Redesigning a minibinder against a bacterial thioesterase family protein

The starting design is a 66-residue minibinder that lays its first helix against a helical patch of the target, a bacterial thioesterase family protein, and pairs its second strand with an exposed target strand. All structures here are computed, and so is every verdict on whether an edit strengthens, weakens or preserves binding; nothing is measured.

Target sequence: MTKTIEDTGEFAGWTTWKDEPFEFESAGPFYFRVDEEGAVAAFRVQRKHMNAGGVVHGGCLMTFADFSLFAIGHEAMEGAYGVTVAFNAEFISGALEGERLEARGDVLRKGGSLSFIRGIISGEDGRPVMNFSGTIKKRKQS

Starting binder sequence: SVRRYRFFAASREGARRAKARAYRAVGRVMNDPAVRNSRISVKMYMDDDDDGSVYVTVYIYVYPYS

The two are predicted to dock like this:
Amino acid sequence: MTKTIEDTGEFAGWTTWKDEPFEFESAGPFYFRVDEEGAVAAFRVQRKHMNAGGVVHGGCLMTFADFSLFAIGHEAMEGAYGVTVAFNAEFISGALEGERLEARGDVLRKGGSLSFIRGIISGEDGRPVMNFSGTIKKRKQS
Amino acid sequence: SVRRYRFFAASREGARRAKARAYRAVGRVMNDPAVRNSRISVKMYMDDDDDGSVYVTVYIYVYPYS
Repeated sequence: MTKTIEDTGEFAGWTTWKDEPFEFESAGPFYFRVDEEGAVAAFRVQRKHMNAGGVVHGGCLMTFADFSLFAIGHEAMEGAYGVTVAFNAEFISGALEGERLEARGDVLRKGGSLSFIRGIISGEDGRPVMNFSGTIKKRKQS
Repeated sequence: SVRRYRFFAASREGARRAKARAYRAVGRVMNDPAVRNSRISVKMYMDDDDDGSVYVTVYIYVYPYS
């Protein structure tokens, strides 16, 4: 997995993963950084993210929320490779082409191998787009 | 109403593809005009066995707003 720091544009200085699997090439790139409030994930909605109904595709939002679990939980993972073992989402409102979406949240509990995380994807006006939660699990190197 | 999808992967590497299929199923349900005015919630579970096989199960709940 190759970590790349974006050079230009609105996400200059943010981290992305260029070698991510199929989801990032079809839905991404997605970005994250750590600021004074904690980890934040973000992307700018482009035409490729839109569904036929004129809002962001539900699969794109699921993929971004999954990415966001690992952004929010990055310290809890301590650099380990991880997997999502449970995921819950409620779709609250649609998002539009050209809109920046951000996800923030909390690590509710960190166990030995499991971390329990919640988050919200928000639109530019602060409107909640999706409420999500998940459980991520550290994988041993083998 | 609830719609249920289950995808099998023989390896942990294949589990990402199974998860992508689950996410595409969510998108397909949300594009259905019949659910346009419905609240959608999703639960997904990933059963990861010691031999590396994985089941991805996704439940898509469609509720009227009324």

Along the strand, binder I40, V42, M44 and M46 make backbone hydrogen bonds with target F91, A89, F87 and V85, respectively. On the helix, binder Y23, V26 and M30 cover a surface that includes target M62 and F91. Binder K19 and D48 form salt bridges with target D66 and R139. Edited positions always belong to the binder.

The first trial changes M to R at position 30, and the predicted hold on the target loosens. Methionine in this helix position lies against target G58 and F91, and arginine reaches the same residues. The contacts alone do not explain the loss, but a charge is probably costly on so nonpolar a surface. The starting design is kept.

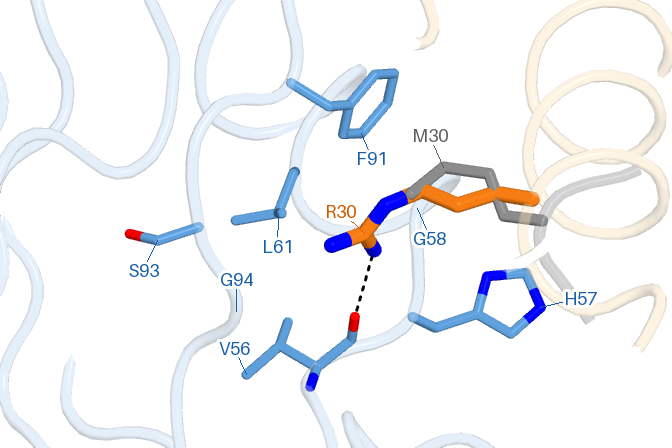
M to R at position 30 near target G58 and F91, with the old side chain gray, the new one orange and target residues blue. Each close-up shows one of several predicted models, with close polar atoms joined by dashes; the text follows the consensus of the predictions, so the two can differ.

The next trial changes V to A at position 26. The predicted effect on binding is negative, and the edit is dropped. Valine sits against target M62 and F91, whereas the alanine variant cannot be placed reliably. Removing two methyl groups plausibly leaves a gap between these hydrophobic side chains.

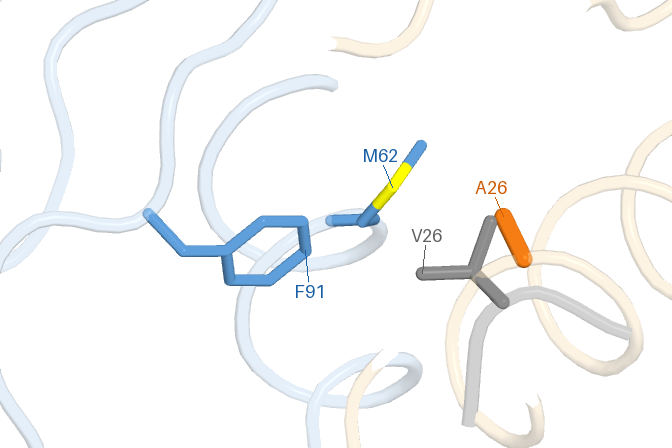
V to A at position 26, with target M62 and F91.

For the variant with K to E at position 19 and D to N at position 48, predicted affinity declines. Both salt bridges, to target D66 and R139, disappear, and binder Y23 loses its contact with D66, although binder R16 gains a bridge to target E20. Glutamate may be repelled by D66, but either edit could be responsible. Neither is kept.

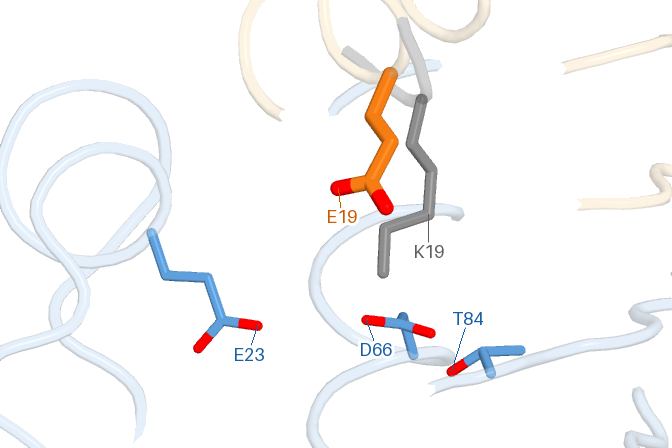
K to E at position 19, with target E23, D66 and T84.

With Y to F at position 23 and R to F at position 24, the binder is predicted to perform on a par with the starting design, which stays. Binder F23 still covers target M62, T63 and D66 but has no hydroxyl to bond with D66. Position 24 goes from grazing target F22 to resting against target H57. Either the hydrogen bond is worth little or the new contact offsets its loss.

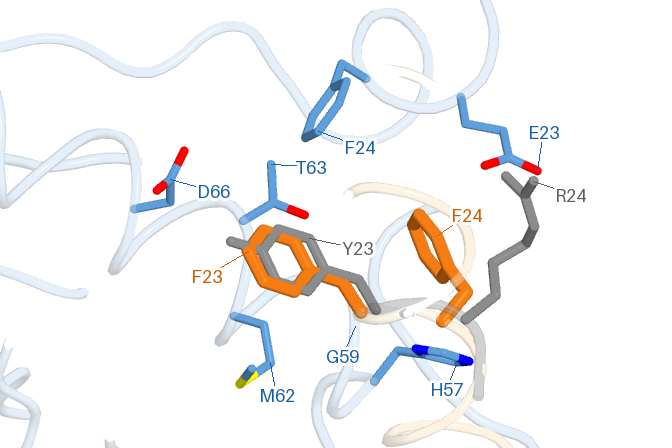
Y to F at position 23 and R to F at position 24, with target H57, M62, T63 and D66.

With V to Y at position 42, the modelled hold loosens sharply, and the edit is discarded. Valine touches target M62 while its backbone pairs with target A89. No dependable binding arrangement emerges for tyrosine, whose ring probably cannot fit without pushing the paired strands apart.

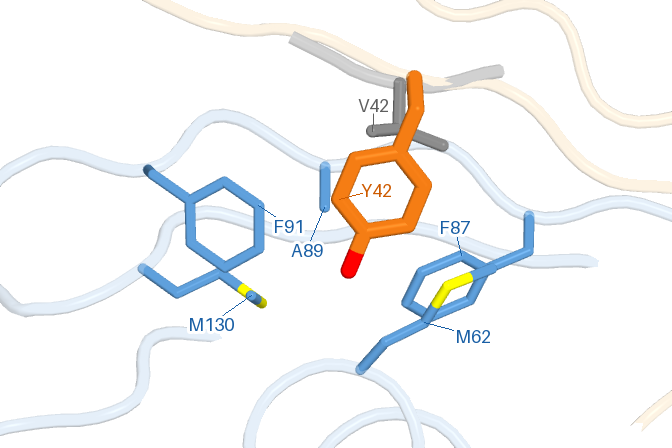
V to Y at position 42, with target M62, F87, A89 and F91.

The computed effect of S to Y at position 41 is neutral, so serine stays. Serine touches target E90; tyrosine spreads across N88, A89 and E90 and hydrogen bonds to N88. Binder K43 loses its own bond to N88, while binder R16 gains a salt bridge with target E20. Neighbouring side chains on a strand point opposite ways, which may explain why there is room for a ring here.

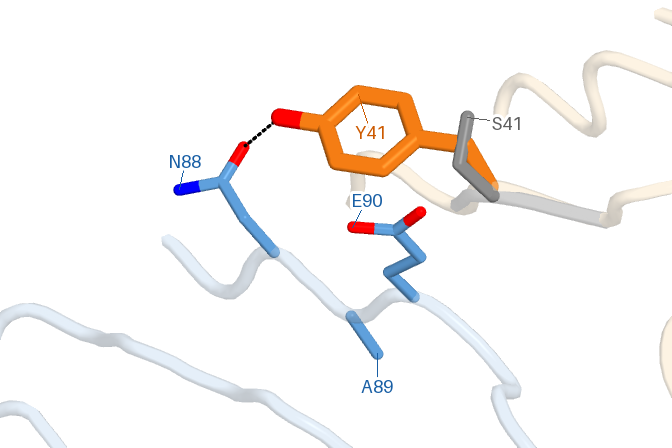
S to Y at position 41, with target N88, A89 and E90.

For the variant with K to P at position 19 and Y to D at position 45, predicted affinity falls steeply, and both edits are dropped. Lysine had bridged to target D66 and tyrosine had covered target A86, but the new complex is too uncertain to read. Proline tends to break a helix and aspartate is a poor strand former, so either could do the damage.

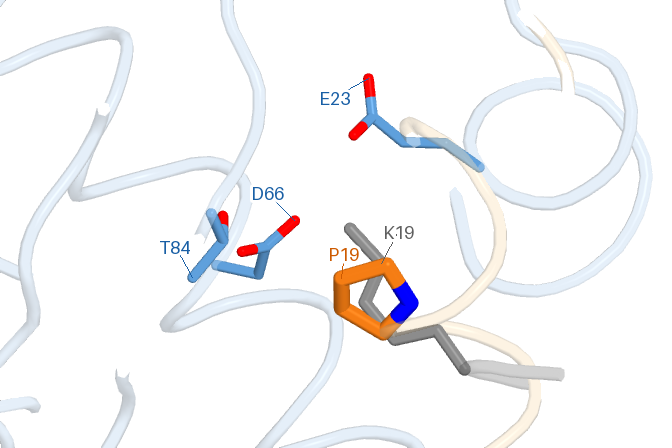
K to P at position 19, with target E23, D66 and T84.

The form with R to W at position 12 and V to W at position 42 is predicted to perform far worse than the starting design and is set aside. It has no reliable placement on the target. Binder R12 only brushed target S142, whereas V42 sat against target M62. Given the tyrosine result, crowding at position 42 is the likelier cause.

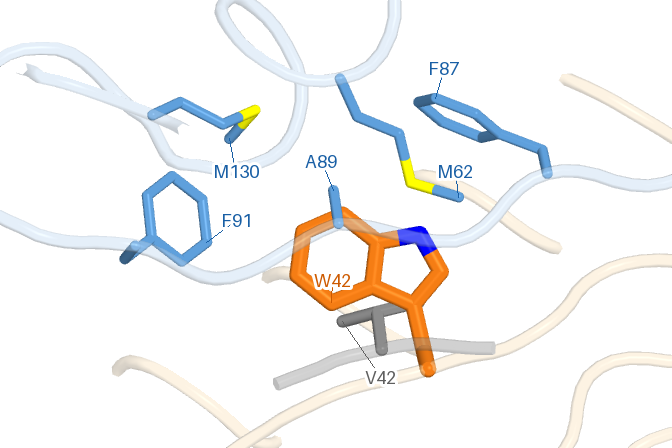
V to W at position 42, with target M62, F87, A89 and F91.

With A to H at position 20 and S to R at position 41, the predicted hold is essentially unchanged, and neither edit is adopted. Histidine touches target F22 as alanine did. Arginine lies against target E90 without forming a salt bridge, and binder K43 loses its bond to target N88. Both sites seem to accept these larger residues without profiting from them.

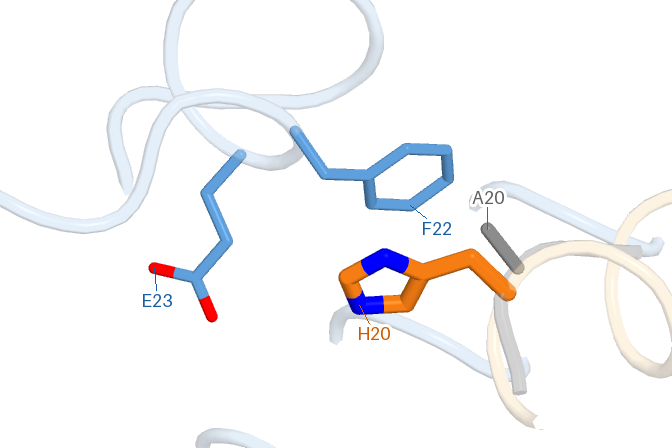
A to H at position 20, with target F22 and E23.

The predicted effect of Y to F at position 23 together with V to W at position 26 is strongly negative, and the pair is rejected. The original residues both met target M62, but the variant finds no trustworthy fit. Since F23 was tolerated in an earlier pairing, suspicion falls on tryptophan, which is probably too large for the space beside target M62 and F91.

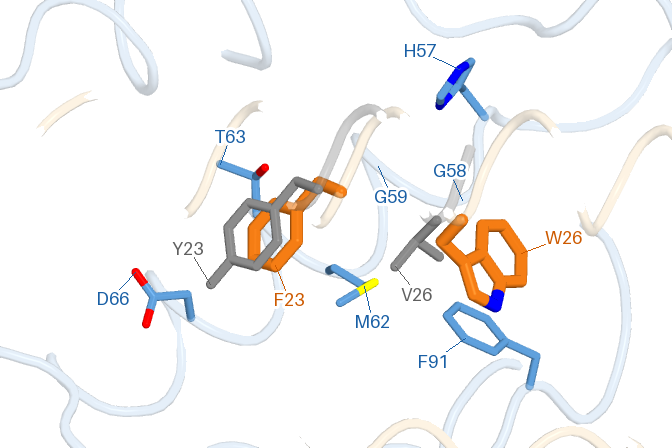
Y to F at position 23 and V to W at position 26, with target M62, T63, D66 and F91.

For the variant with Y to M at position 23 and N to D at position 31, predicted affinity improves. Methionine gives up the contacts with target T63 and D66 and settles against F22 and M62, a fitting environment for a flexible nonpolar chain. Aspartate keeps the hydrogen bond to target N51, and binder V42 now also touches target F91. The credit cannot be divided, and both edits enter the best design so far.

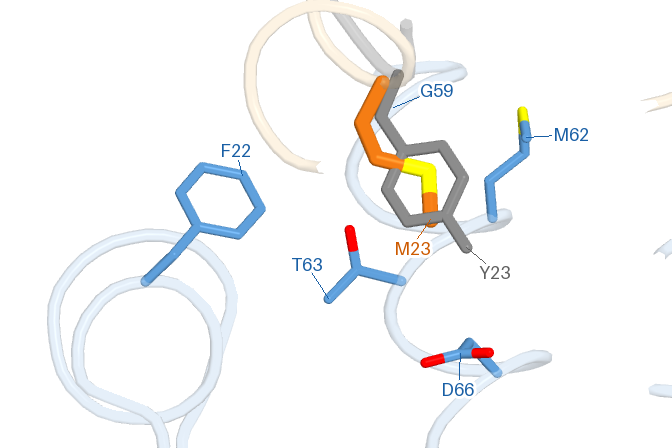
Y to M at position 23, with target F22, M62, T63 and D66.

The form with M to H at position 23 is predicted to outperform the best design so far and replaces it. Histidine leaves target F22, retains M62 and hydrogen bonds to T63. Binder K19 sits closer against target D66, while binder V42 loses its contact with target F91. This single edit suggests that the site rewards a compact ring able to cover M62 and also satisfy the threonine hydroxyl.

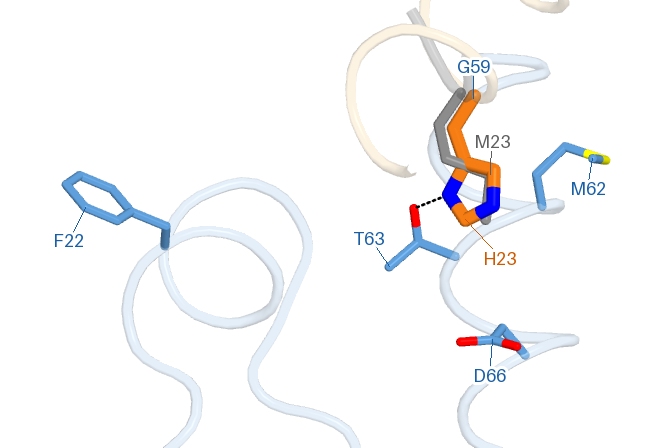
M to H at position 23, with target F22, M62, T63 and D66.

With R to E at position 4 and H to Y at position 23, the predicted hold loosens, so neither is retained. Position 4 makes no lasting contact with the target in either form. Tyrosine hydrogen bonds to target D66 in place of T63, and binder D31 fits less closely against target N51. The T63 bond may be the more useful one, though an indirect effect of the charge reversal cannot be excluded.

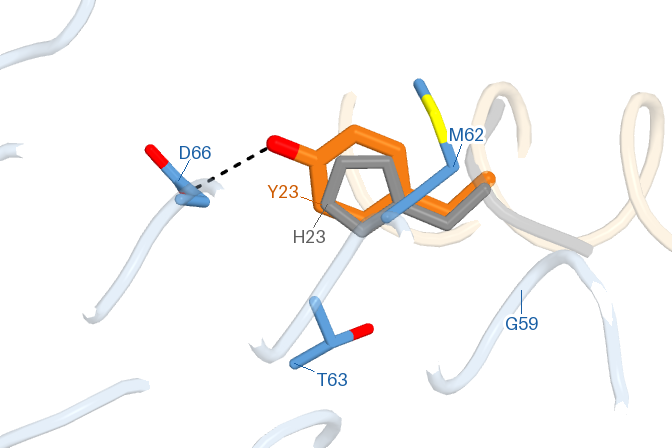
H to Y at position 23, with target M62, T63 and D66.

The computed effect of G to D at position 27 with M to F at position 44 is strongly negative, and both are discarded. Glycine lay just within reach of target H57, G58 and G59; aspartate presses against H57 and hydrogen bonds to the backbone of the two glycines. Phenylalanine keeps methionine's contacts with target F87. The new bonds would seem helpful, so the contacts leave the loss unexplained. Burying a charge or crowding the strand could each account for it.

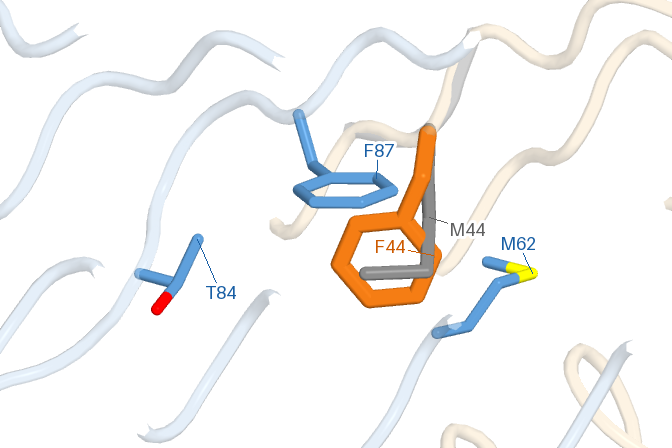
M to F at position 44, with target M62, T84 and F87.

For the variant with R to L at position 16 and S to T at position 41, predicted affinity holds steady, and the edits are not taken up. In the best design so far, arginine forms a salt bridge with target E20 and a hydrogen bond with target Y81. Leucine merely touches E20, while threonine meets target E90 as serine did. The arginine's polar contacts appear dispensable, perhaps because water competes for them.

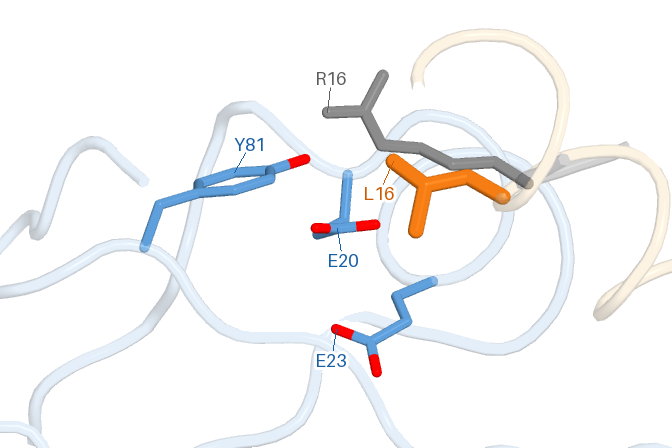
R to L at position 16, with target E20, E23 and Y81.

The form with K to M at position 19 and M to L at position 44 is predicted to perform better and becomes the best design so far. Methionine surrenders the salt bridge and only skims target D66 and T84, while binder H23 gains contact with D66. Leucine preserves both the backbone pairing and the side-chain contact with target F87. Its branched shape may fit more snugly, or removing lysine may spare the cost of partly burying a charge; the trial cannot separate these.

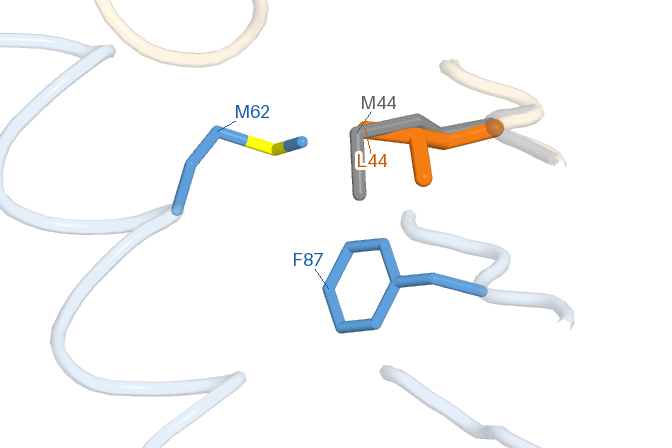
M to L at position 44, with target M62 and F87.

With A to P at position 10 and H to M at position 23, the modelled hold loosens, and both edits are dropped. Position 10 lies in a loop with no persistent target contact. Methionine touches target M62, T63 and D66 as histidine did, but cannot supply its hydrogen bond to T63. This agrees with the earlier direct comparison, although proline may contribute.

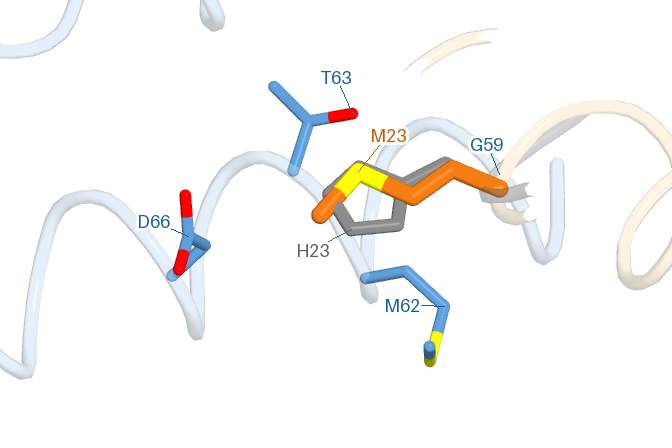
H to M at position 23, with target M62, T63 and D66.

The predicted effect of A to R at position 20 with M to R at position 30 is strongly negative, and neither is kept. Binder R20 still touches target F22, and R30 adds a hydrogen bond to the backbone of target V56 while staying against F91. Binder D31 gains contacts, but binder H23 loses its close fit with target T63 and binder V42 loses target M62. The arginines may shift the binder at the expense of its central packing.

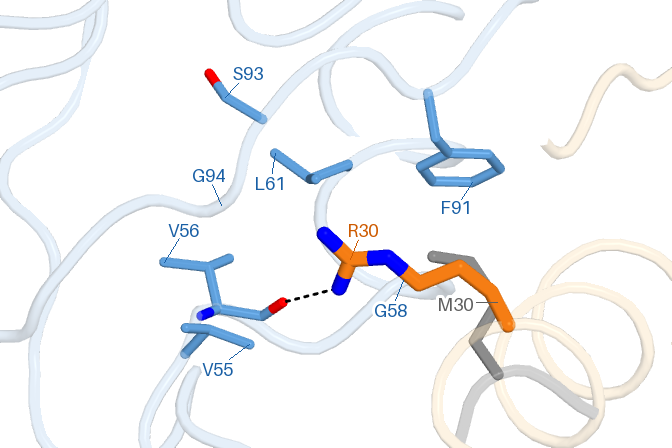
M to R at position 30, with target V56, G58 and F91.

For the variant with M to R at position 30 alone, predicted affinity declines, and methionine stays. Arginine again touches target F91 and bonds to the V56 backbone, and binder D31 gains a bond to the backbone of target G58. These bonds apparently fail to repay the cost of a charge beside F91. The drop is smaller than in the preceding trial, implying that R20 added to the harm there.

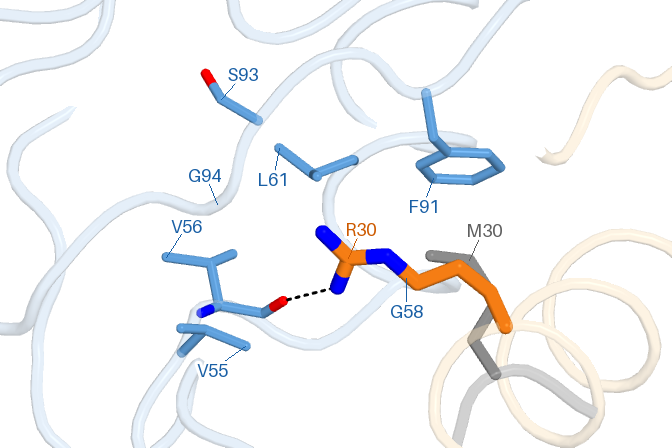
M to R at position 30, with target V56, G58 and F91.

The best design overall carries K to M at position 19, Y to H at position 23, N to D at position 31 and M to L at position 44. It is predicted to bind far better than the starting design, and its interface is modelled with confidence.

Final binder sequence: SVRRYRFFAASREGARRAMARAHRAVGRVMDDPAVRNSRISVKLYMDDDDDGSVYVTVYIYVYPYS

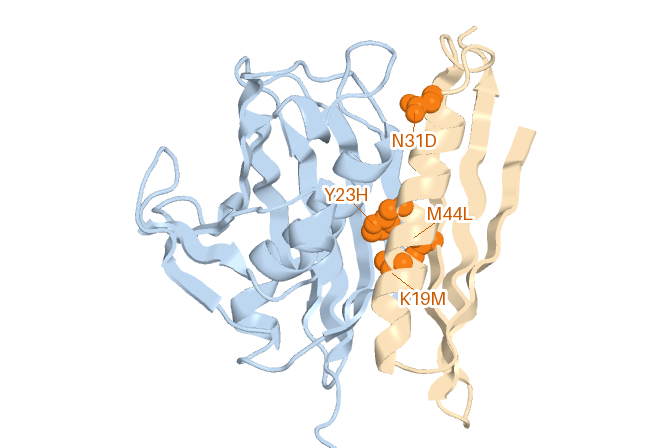
The final complex, with the target pale blue, the binder pale orange and side chains that differ from the start shown as orange spheres.

For this target, the predictions favor a binder strand paired through positions 40, 42, 44 and 46 with the target edge from V85 to F91, beside a helix that covers target M62 and F91. They favor valine at binder positions 26 and 42, methionine over arginine at 30, and histidine at 23, where it can hydrogen bond to target T63. Methionine at 19 with leucine at 44, and aspartate at 31 facing target N51, belong to the preferred design, though each arrived in a paired edit. Position 41 accepts varied side chains, and the salt bridges from positions 16 and 19 appear optional.

The predictions argue against aromatic rings at 42, alanine at 26 and arginine at 30, especially alongside arginine at 20. With less certainty, because the edits were paired, they also discourage tryptophan at 26, proline or glutamate at 19, aspartate at 27 or 45, and phenylalanine at 44. Overall, they favor a close fit of moderately sized side chains around target M62, F87 and F91 over added bulk or charge.